How does an antibody hold a surface that is polar, charged and aromatic all at once? Our target, a lipoprotein, offers mostly loops, where tryptophan and tyrosine sit among glutamines and arginines.

Target sequence: MKQYLKPILMAVTATVSMMFVGCSSGLDPNTFTVELDVKDTSNWYAQNQSASVLTIRSNSADPIDVTNVLINNGECGYEGYRRSLEYPQHFKMGLRLSLKLTGCGYNNVVRVDVETDQGTASYSFQ

Starting antibody Fv: VH: QVQLVQSGAEVKKPGASVKVSCKASGYTFTNYGINWMRQAPGQGLEWMGYINTNTGSATYADKFQGRVTFTLDTSISTAYMELSRLRSDDTAVYYCARFLNPDFGKDEDKWGQGTLVTVSS VL: DVVMTQSPLSLPVTLGQPASISCRSSQSLVDYDGDSYLHWYLQKPGQSPQLLIYLASNRAWGVPDRFSGSGSGTDFTLKISRVEAEDVGVYYCMQMLQLPPTFGQGTKLEIK

Backbone model:
Amino acid sequence: MKQYLKPILMAVTATVSMMFVGCSSGLDPNTFTVELDVKDTSNWYAQNQSASVLTIRSNSADPIDVTNVLINNGECGYEGYRRSLEYPQHFKMGLRLSLKLTGCGYNNVVRVDVETDQGTASYSFQ
Amino acid sequence: QVQLVQSGAEVKKPGASVKVSCKASGYTFTNYGINWMRQAPGQGLEWMGYINTNTGSATYADKFQGRVTFTLDTSISTAYMELSRLRSDDTAVYYCARFLNPDFGKDEDKWGQGTLVTVSS
Amino acid sequence: DVVMTQSPLSLPVTLGQPASISCRSSQSLVDYDGDSYLHWYLQKPGQSPQLLIYLASNRAWGVPDRFSGSGSGTDFTLKISRVEAEDVGVYYCMQMLQLPPTFGQGTKLEIK
Repeated sequence: MKQYLKPILMAVTATVSMMFVGCSSGLDPNTFTVELDVKDTSNWYAQNQSASVLTIRSNSADPIDVTNVLINNGECGYEGYRRSLEYPQHFKMGLRLSLKLTGCGYNNVVRVDVETDQGTASYSFQ
Repeated sequence: QVQLVQSGAEVKKPGASVKVSCKASGYTFTNYGINWMRQAPGQGLEWMGYINTNTGSATYADKFQGRVTFTLDTSISTAYMELSRLRSDDTAVYYCARFLNPDFGKDEDKWGQGTLVTVSS
Repeated sequence: DVVMTQSPLSLPVTLGQPASISCRSSQSLVDYDGDSYLHWYLQKPGQSPQLLIYLASNRAWGVPDRFSGSGSGTDFTLKISRVEAEDVGVYYCMQMLQLPPTFGQGTKLEIK
């Protein structure tokens, strides 16, 4: 089953209160599409296998570097799906980062924070 | 941790059969097939085939079709390879292996320690 | 069957120097997702093969970062940035896109 994480719109106070402190300056949540899915990872020699995979796609026209991903404030571990994972991840339009969850199931994900060189985009399940 | 432990070395005469065991531990046995390779002295690696540990269905390389049989005892997480009508050019180290699923970055690729089979008159 | 051709077959190297091993396949190893199903193994003297690199360029868990893989399609390279004594052995490329999986002939790396 595919589920889309709903964006958490971080408070944007960029108009007058440049010194406003209390919320992280949010990156526009539409910067990424964040999906959580269960993939069949079986092949000709490995069977009965599946993974909960979090996929992050850039919707930004400009390049952006993802410097970290936190799942449930860091309580849910993950690793690269099919690839070794190293930060920063250099994104441009249409590129994807796929993460295999290692410490929780897809039903247990309540919050994802995508940290970048341009701010943090936050997403939650409802 | 994944381990594959094979049976000990064998000395056989031409025309005989040999059966090599491969006992797995550290993972769900029925989730990964067991592949069999061999390596003649001073030579490269050769794939012999594999067995699906969930279904028991085996696939054999053409060269060994009709001479090799793969079987399982899933109650003890063990795979077997039997090679019949042995010839002197069957002298080799025989390996079982559980190959890495490349969809997982930390998955394990593990080979047994090898079983030397010597065929001599 | 997919034929895997390695070069060189013998590779004497001075400790601390780089080494490079080539592997060529007779057919493309690219799957539908764009990954090349080419793996590199090291068989140290008296040991079973150990996976070094999977899907052409990814280091297996626990493999030192002096090992790197590159290439796509039919031409692949394994590089060792600085050879250490523990790197001695025979290196094999293996394709796993098509049955039967097939190995290169092996490259014997020795310290000269």

Every structure and binding effect here is computed, and none has been tested experimentally. Numbering is sequential along each chain. Binder residues carry VH or VL, and all others belong to the target. Each variant is built on the template, the best design so far.

Problem: VH Asn54 rests against Gln47, VL Arg59 pairs with Glu86, and VL Leu99 touches Trp44. Should VH N54Y with VL R59Y and L99M bind worse than the template?

Solution: No, predicted binding is about the same. VH Tyr54 and VL Met99 keep the old partners, while VL Tyr59 trades the salt bridge for a backbone hydrogen bond to Ser84, perhaps an even exchange.

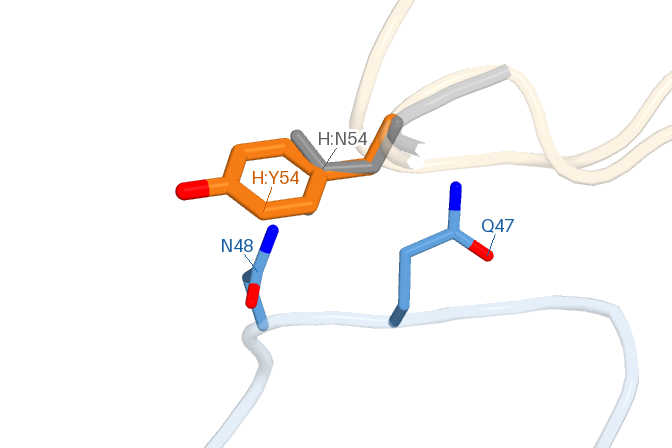
VH N54Y near Gln47 and Asn48, with the old binder overlaid on the new pose, the old side chain gray, the new orange and target residues blue. Dashes in these pictures mark polar contacts in a single prediction; only those that persist from model to model count as bonds in the text.

Problem: VH Lys106 touches Glu79, and VL Asp35 forms salt bridges with Arg82 and Arg83. Would VH K106Y with VL D35W make a stronger or weaker binder?

Solution: Neither; the prediction is comparable. VH Tyr106 grazes Glu79, and VL Asp31 loses its bridge to Arg82. VL Trp35 lies against both arginines, so aromatic packing may compensate for charge pairing.

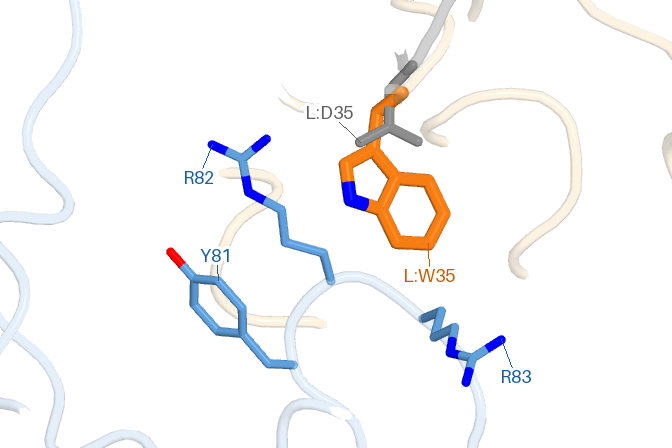
VL D35W with Tyr81, Arg82 and Arg83.

Problem: VH Tyr50 contacts Trp44 and hydrogen-bonds to its backbone, VH Phe104 touches Thr41, Ala51 and Lys100, and VH Lys106 meets Glu79. Do VH Y50W, F104D and K106H improve or spoil binding?

Solution: As modelled, they seem to do neither. VH Trp50 reaches Trp44 and Tyr45, and VH His106 hydrogen-bonds to Glu79. VH Asp104 pairs with Lys100 but approaches Glu79, so attraction and repulsion may cancel.

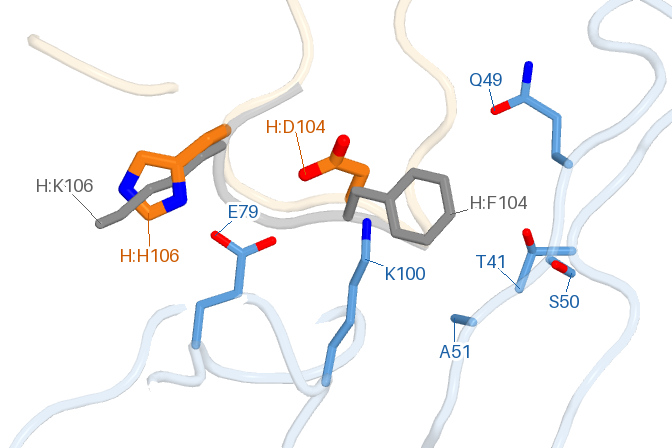
VH F104D and K106H near Thr41, Glu79 and Lys100.

Problem: VH Leu100 bonds through its backbone to Tyr45, VH Lys106 touches Glu79, and VL Asp31 pairs with Arg82. Do VH L100G and K106Q with VL D31W affect binding at all?

Solution: Not really; they are predicted to be neutral. Glycine keeps the backbone bond, and glutamine still meets Glu79. VL Trp31 finds no lasting partner, suggesting that this salt bridge is dispensable.

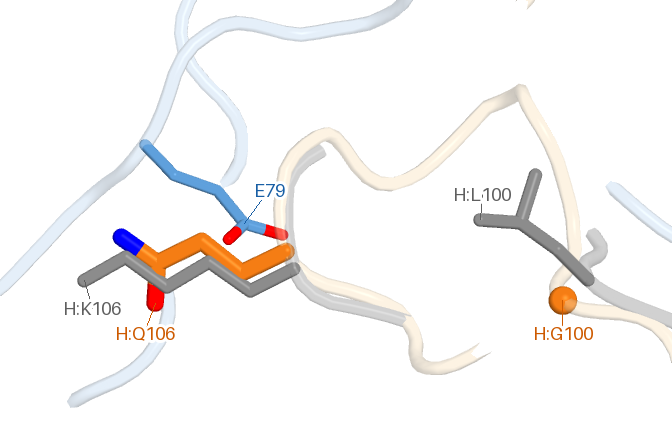
VH K106Q and L100G, with Glu79.

Problem: VH Gly33 bonds backbone to backbone with Tyr45, and VH Pro102 grazes Asn43, Tyr45 and Arg82. VL Asn58 touches Arg83 and bonds to Ser84's backbone. Would VH G33V and P102W with VL N58Y lose grip?

Solution: Yes, the predicted grip loosens greatly. No reliable pose emerges, so contacts cannot explain why. All three side chains grow, making crowding plausible.

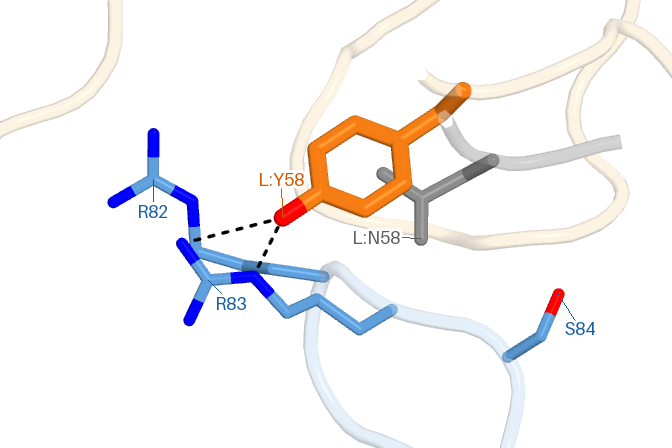
VL N58Y with Arg82, Arg83 and Ser84.

Problem: In CDR-L1, VL Asp33 pairs with Arg82, and VL Tyr37 hydrogen-bonds to it. Should VL D33E with Y37F bind worse?

Solution: No, it is predicted to bind better and becomes the template. Both new residues lie against Arg82, and VL Glu33 bridges to Arg96, probably through its extra reach. CDR-H3 also gains contacts with Asn43, Trp44 and Tyr45. Neither swap can claim sole credit.

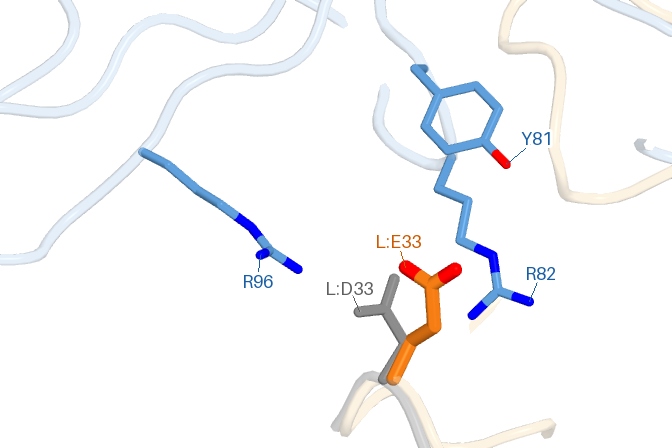
VL D33E near Tyr81, Arg82 and Arg96, with the old binder overlaid on the new pose.

Problem: VH Leu100 offers its backbone to Tyr45, and VL Pro101 sits against Trp44. Would you call VH L100H with VL P101T stronger or weaker?

Solution: Neither; computed binding is much as before. The backbone bond survives, apparently indifferent to the side chain. VL Thr101 only brushes Trp44, a loss perhaps offset by VL Glu33 now pairing with Arg82.

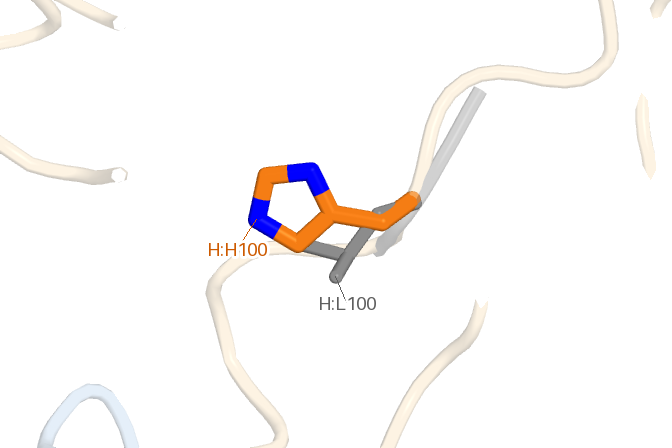
VH L100H, with no target residue close enough to draw.

Problem: VH Tyr50 touches Trp44, and VH Phe104 touches Thr41 and Lys100. Does VH Y50W with F104K tend to improve or spoil binding?

Solution: It tends to spoil predicted binding. VH Trp50 adds Tyr45, but VH Lys104 makes only a backbone bond to Lys100, and CDR-H3 loses contacts with Trp44, Tyr45 and Arg82. Since VH Y50W was tolerated earlier, positive charge near Lys100 is the likelier cause.

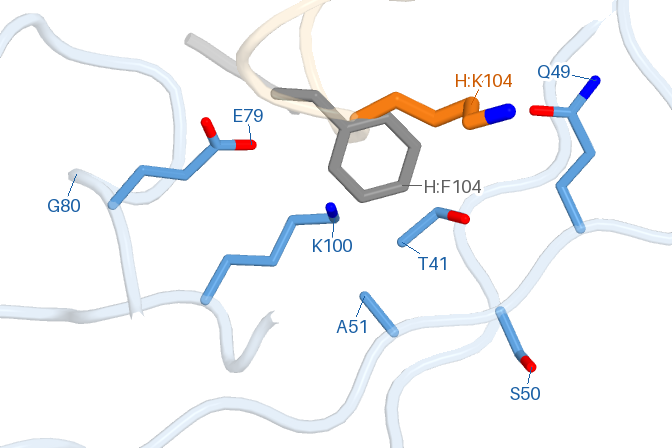
VH F104K near Thr41, Glu79 and Lys100.

Problem: VH Thr53 lightly touches Gln47, and VL Asp35 bridges Arg82 and Arg83. Would VH T53R with VL D35Q lose grip?

Solution: Yes, the modelled grip is far looser, with no trustworthy pose to inspect. An earlier variant tolerated losing VL Asp35, which casts suspicion on the bulky new arginine, though glutamine may simply substitute less well than tryptophan.

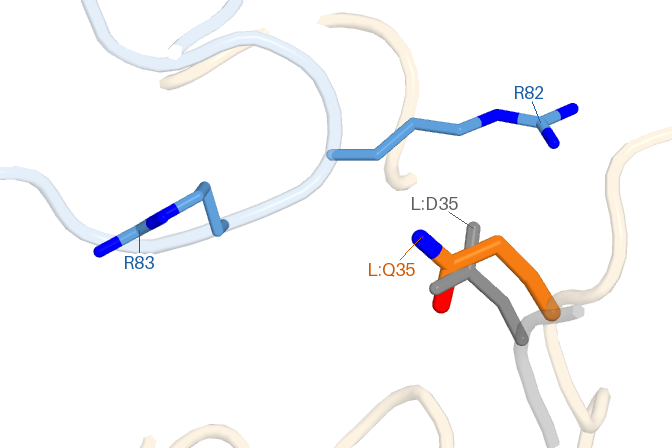
VL D35Q with Arg82 and Arg83.

Problem: VH Asn31 bonds through its backbone to Gln47 and Gln49, while VH Phe104 meets Thr41 and Lys100. Does VH N31Y with F104N do anything?

Solution: Not really; the computed effect is neutral. VH Tyr31 keeps those bonds and touches Asn48. VH Asn104 hydrogen-bonds to Gln49 and Lys100, possibly balancing CDR-H3's lost backbone bonds to Gly80 and Arg82.

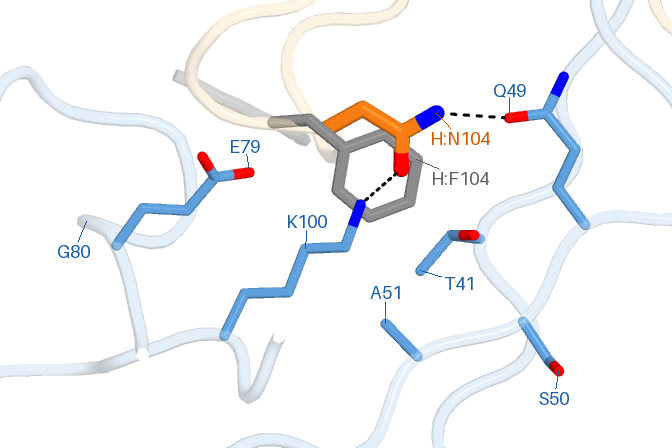
VH F104N near Thr41, Gln49 and Lys100.

Problem: VH Tyr50 contacts Trp44, and VH Gly105 shares a backbone bond with Gly80. Should VH Y50T with G105Q bind worse?

Solution: No, we expect better binding, and both swaps enter the template. The smaller VH Thr50 still touches Trp44. VH Gln105 lies along Arg83 and hydrogen-bonds to the backbones of Gly80 and Arg83, which may secure that loop, although the swaps are not separated.

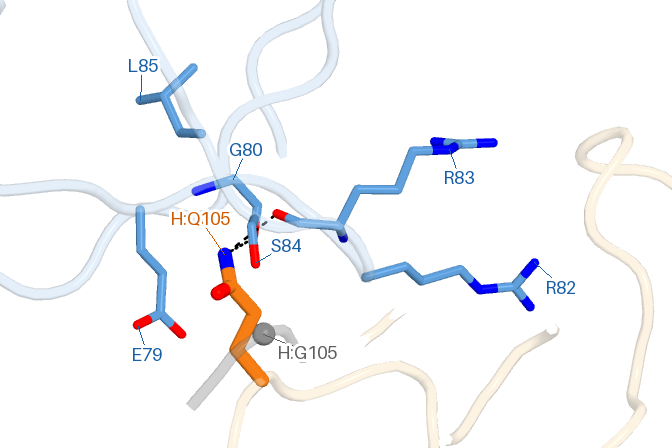
VH G105Q near Gly80, Arg82 and Arg83.

Problem: VH Phe104 now touches Thr41, Gln49, Ala51 and Lys100, while VH Gln105 holds Gly80 and Arg83. Is VH F104Y with Q105P stronger or weaker?

Solution: Neither, by prediction. VH Pro105 has no steady partner, but VH Tyr104 bonds to Ser50's backbone and VH Lys106 pairs with Glu79, plausibly making up the difference.

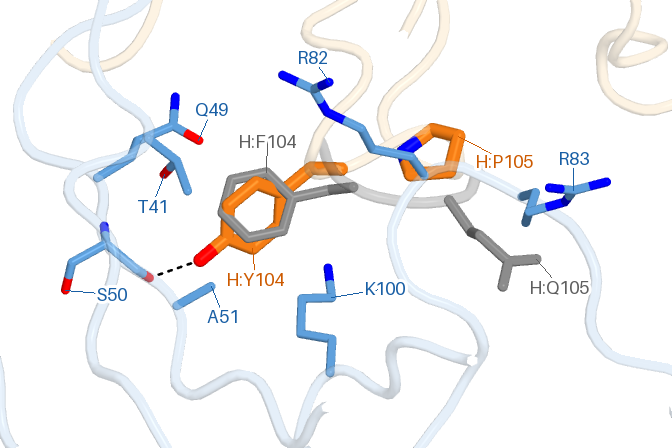
VH F104Y and Q105P near Thr41, Ser50 and Arg83.

Problem: VH Phe104 has those same partners, and VL Glu33 now bridges Lys39 and Arg96 while touching Arg82. Does VH F104D with VL E33D improve or spoil binding?

Solution: It spoils predicted binding badly. VL Asp33 pairs with Lys2 and Arg82 instead, and VH Asp104 faces the like-charged Glu79 without its earlier bridge to Lys100. Shorter reach, lost packing and unrelieved repulsion probably combine.

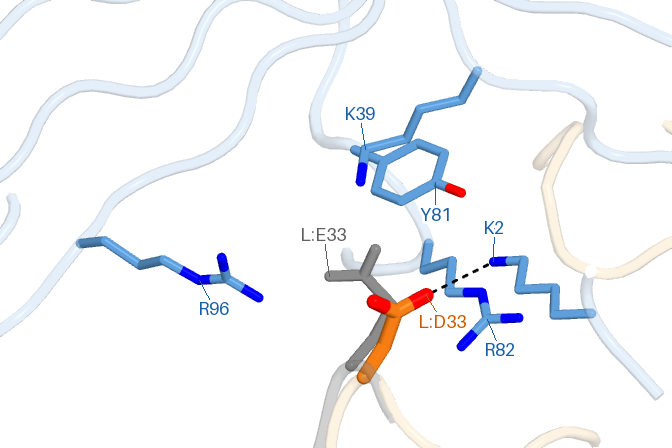
VL E33D with Lys2, Lys39, Arg82 and Arg96.

Problem: VH Tyr32 touches Ala46 and Gln49, and VH Asn35 grazes Trp44. VH Asn101 contacts Tyr45 and Ala46 and hydrogen-bonds to Thr41 and Gln49. Do VH Y32T, N35L and N101M change binding at all?

Solution: Yes, they weaken it in the model. VH Thr32 contacts Ala46 and Gln47, and VH Leu35 meets Trp44, but VH Met101 only skims the surface and VH Phe99 loses Trp44. A poorer fit along this loop seems likely, with no single swap clearly responsible.

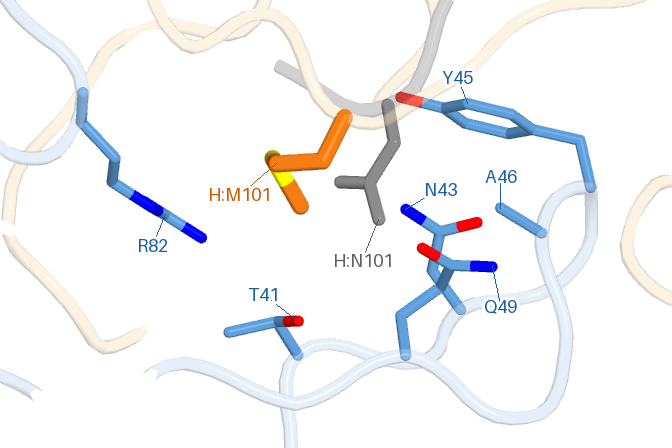
VH N101M near Thr41, Asn43, Tyr45 and Gln49.

Problem: VH Asn31 bonds to Gln47 and Gln49, VH Asn101 to Thr41 and Gln49, and VH Gln105 to Gly80 and Arg83. Would VH N31L, N101T and Q105H lose grip?

Solution: No, the predicted grip tightens, and all three are kept. VH Leu31 retains the backbone bond to Gln49, and VH Thr101 touches Tyr45. VH His105 lies against Arg82 and Arg83, bonding to the latter's backbone, while VH Lys106 pairs with Glu79. These gains may outweigh the lost hydrogen bonds.

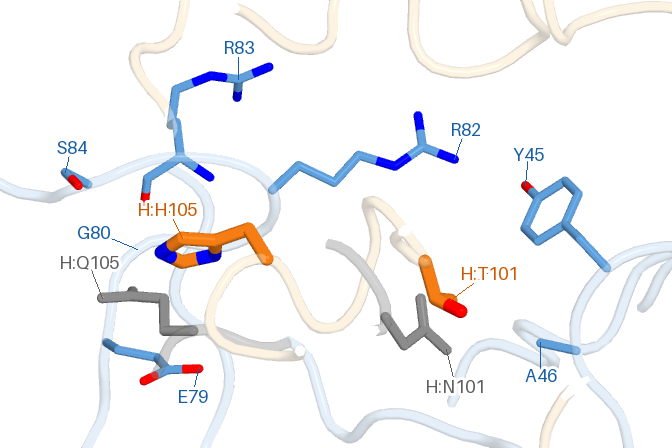
VH Q105H and N101T near Tyr45, Arg82 and Arg83.

This variant is the best overall and is predicted to bind far better than the start. It carries VH N31L, Y50T, N101T and G105H with VL D33E and Y37F.

Final sequence: VH: QVQLVQSGAEVKKPGASVKVSCKASGYTFTLYGINWMRQAPGQGLEWMGTINTNTGSATYADKFQGRVTFTLDTSISTAYMELSRLRSDDTAVYYCARFLTPDFHKDEDKWGQGTLVTVSS VL: DVVMTQSPLSLPVTLGQPASISCRSSQSLVDYEGDSFLHWYLQKPGQSPQLLIYLASNRAWGVPDRFSGSGSGTDFTLKISRVEAEDVGVYYCMQMLQLPPTFGQGTKLEIK

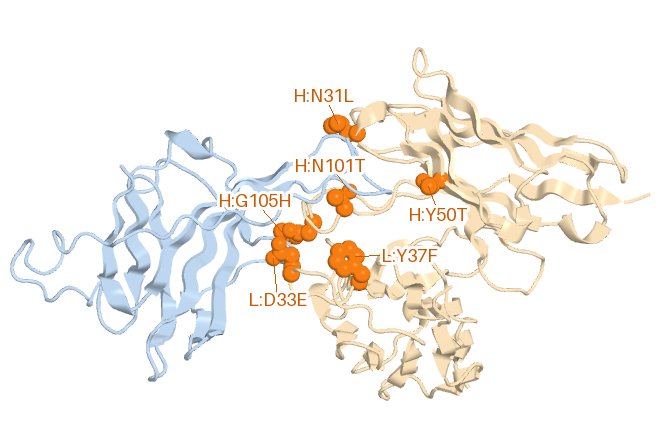
The final complex, with the target pale blue, the binder pale orange and side chains changed from the start as orange spheres.

So what does this target want? The predictions favor acidic CDR-L1 side chains around Arg82 and Arg83, with the longer VL Glu33 reaching Lys39 and Arg96. VH Asp103 adds a salt bridge to Arg82, against which the rings of VL Phe37 and VH His105 lie. Trp44 and Tyr45 suit a largely nonpolar cover from VH Phe99, Thr101 and Pro102 and from VL Met96, Leu99 and Pro101, while VH Thr53 hydrogen-bonds to Gln47.

The predictions also favor an uncharged residue at VH 104, whereas VH 100 and 106 tolerate variety. They argue against shortening VL Glu33 while placing an acid near Glu79, and against combining VH Y32T, N35L and N101M. Added bulk at VH 33, 53 and 102 or VL 58 also looks risky, though each was tried only alongside other swaps.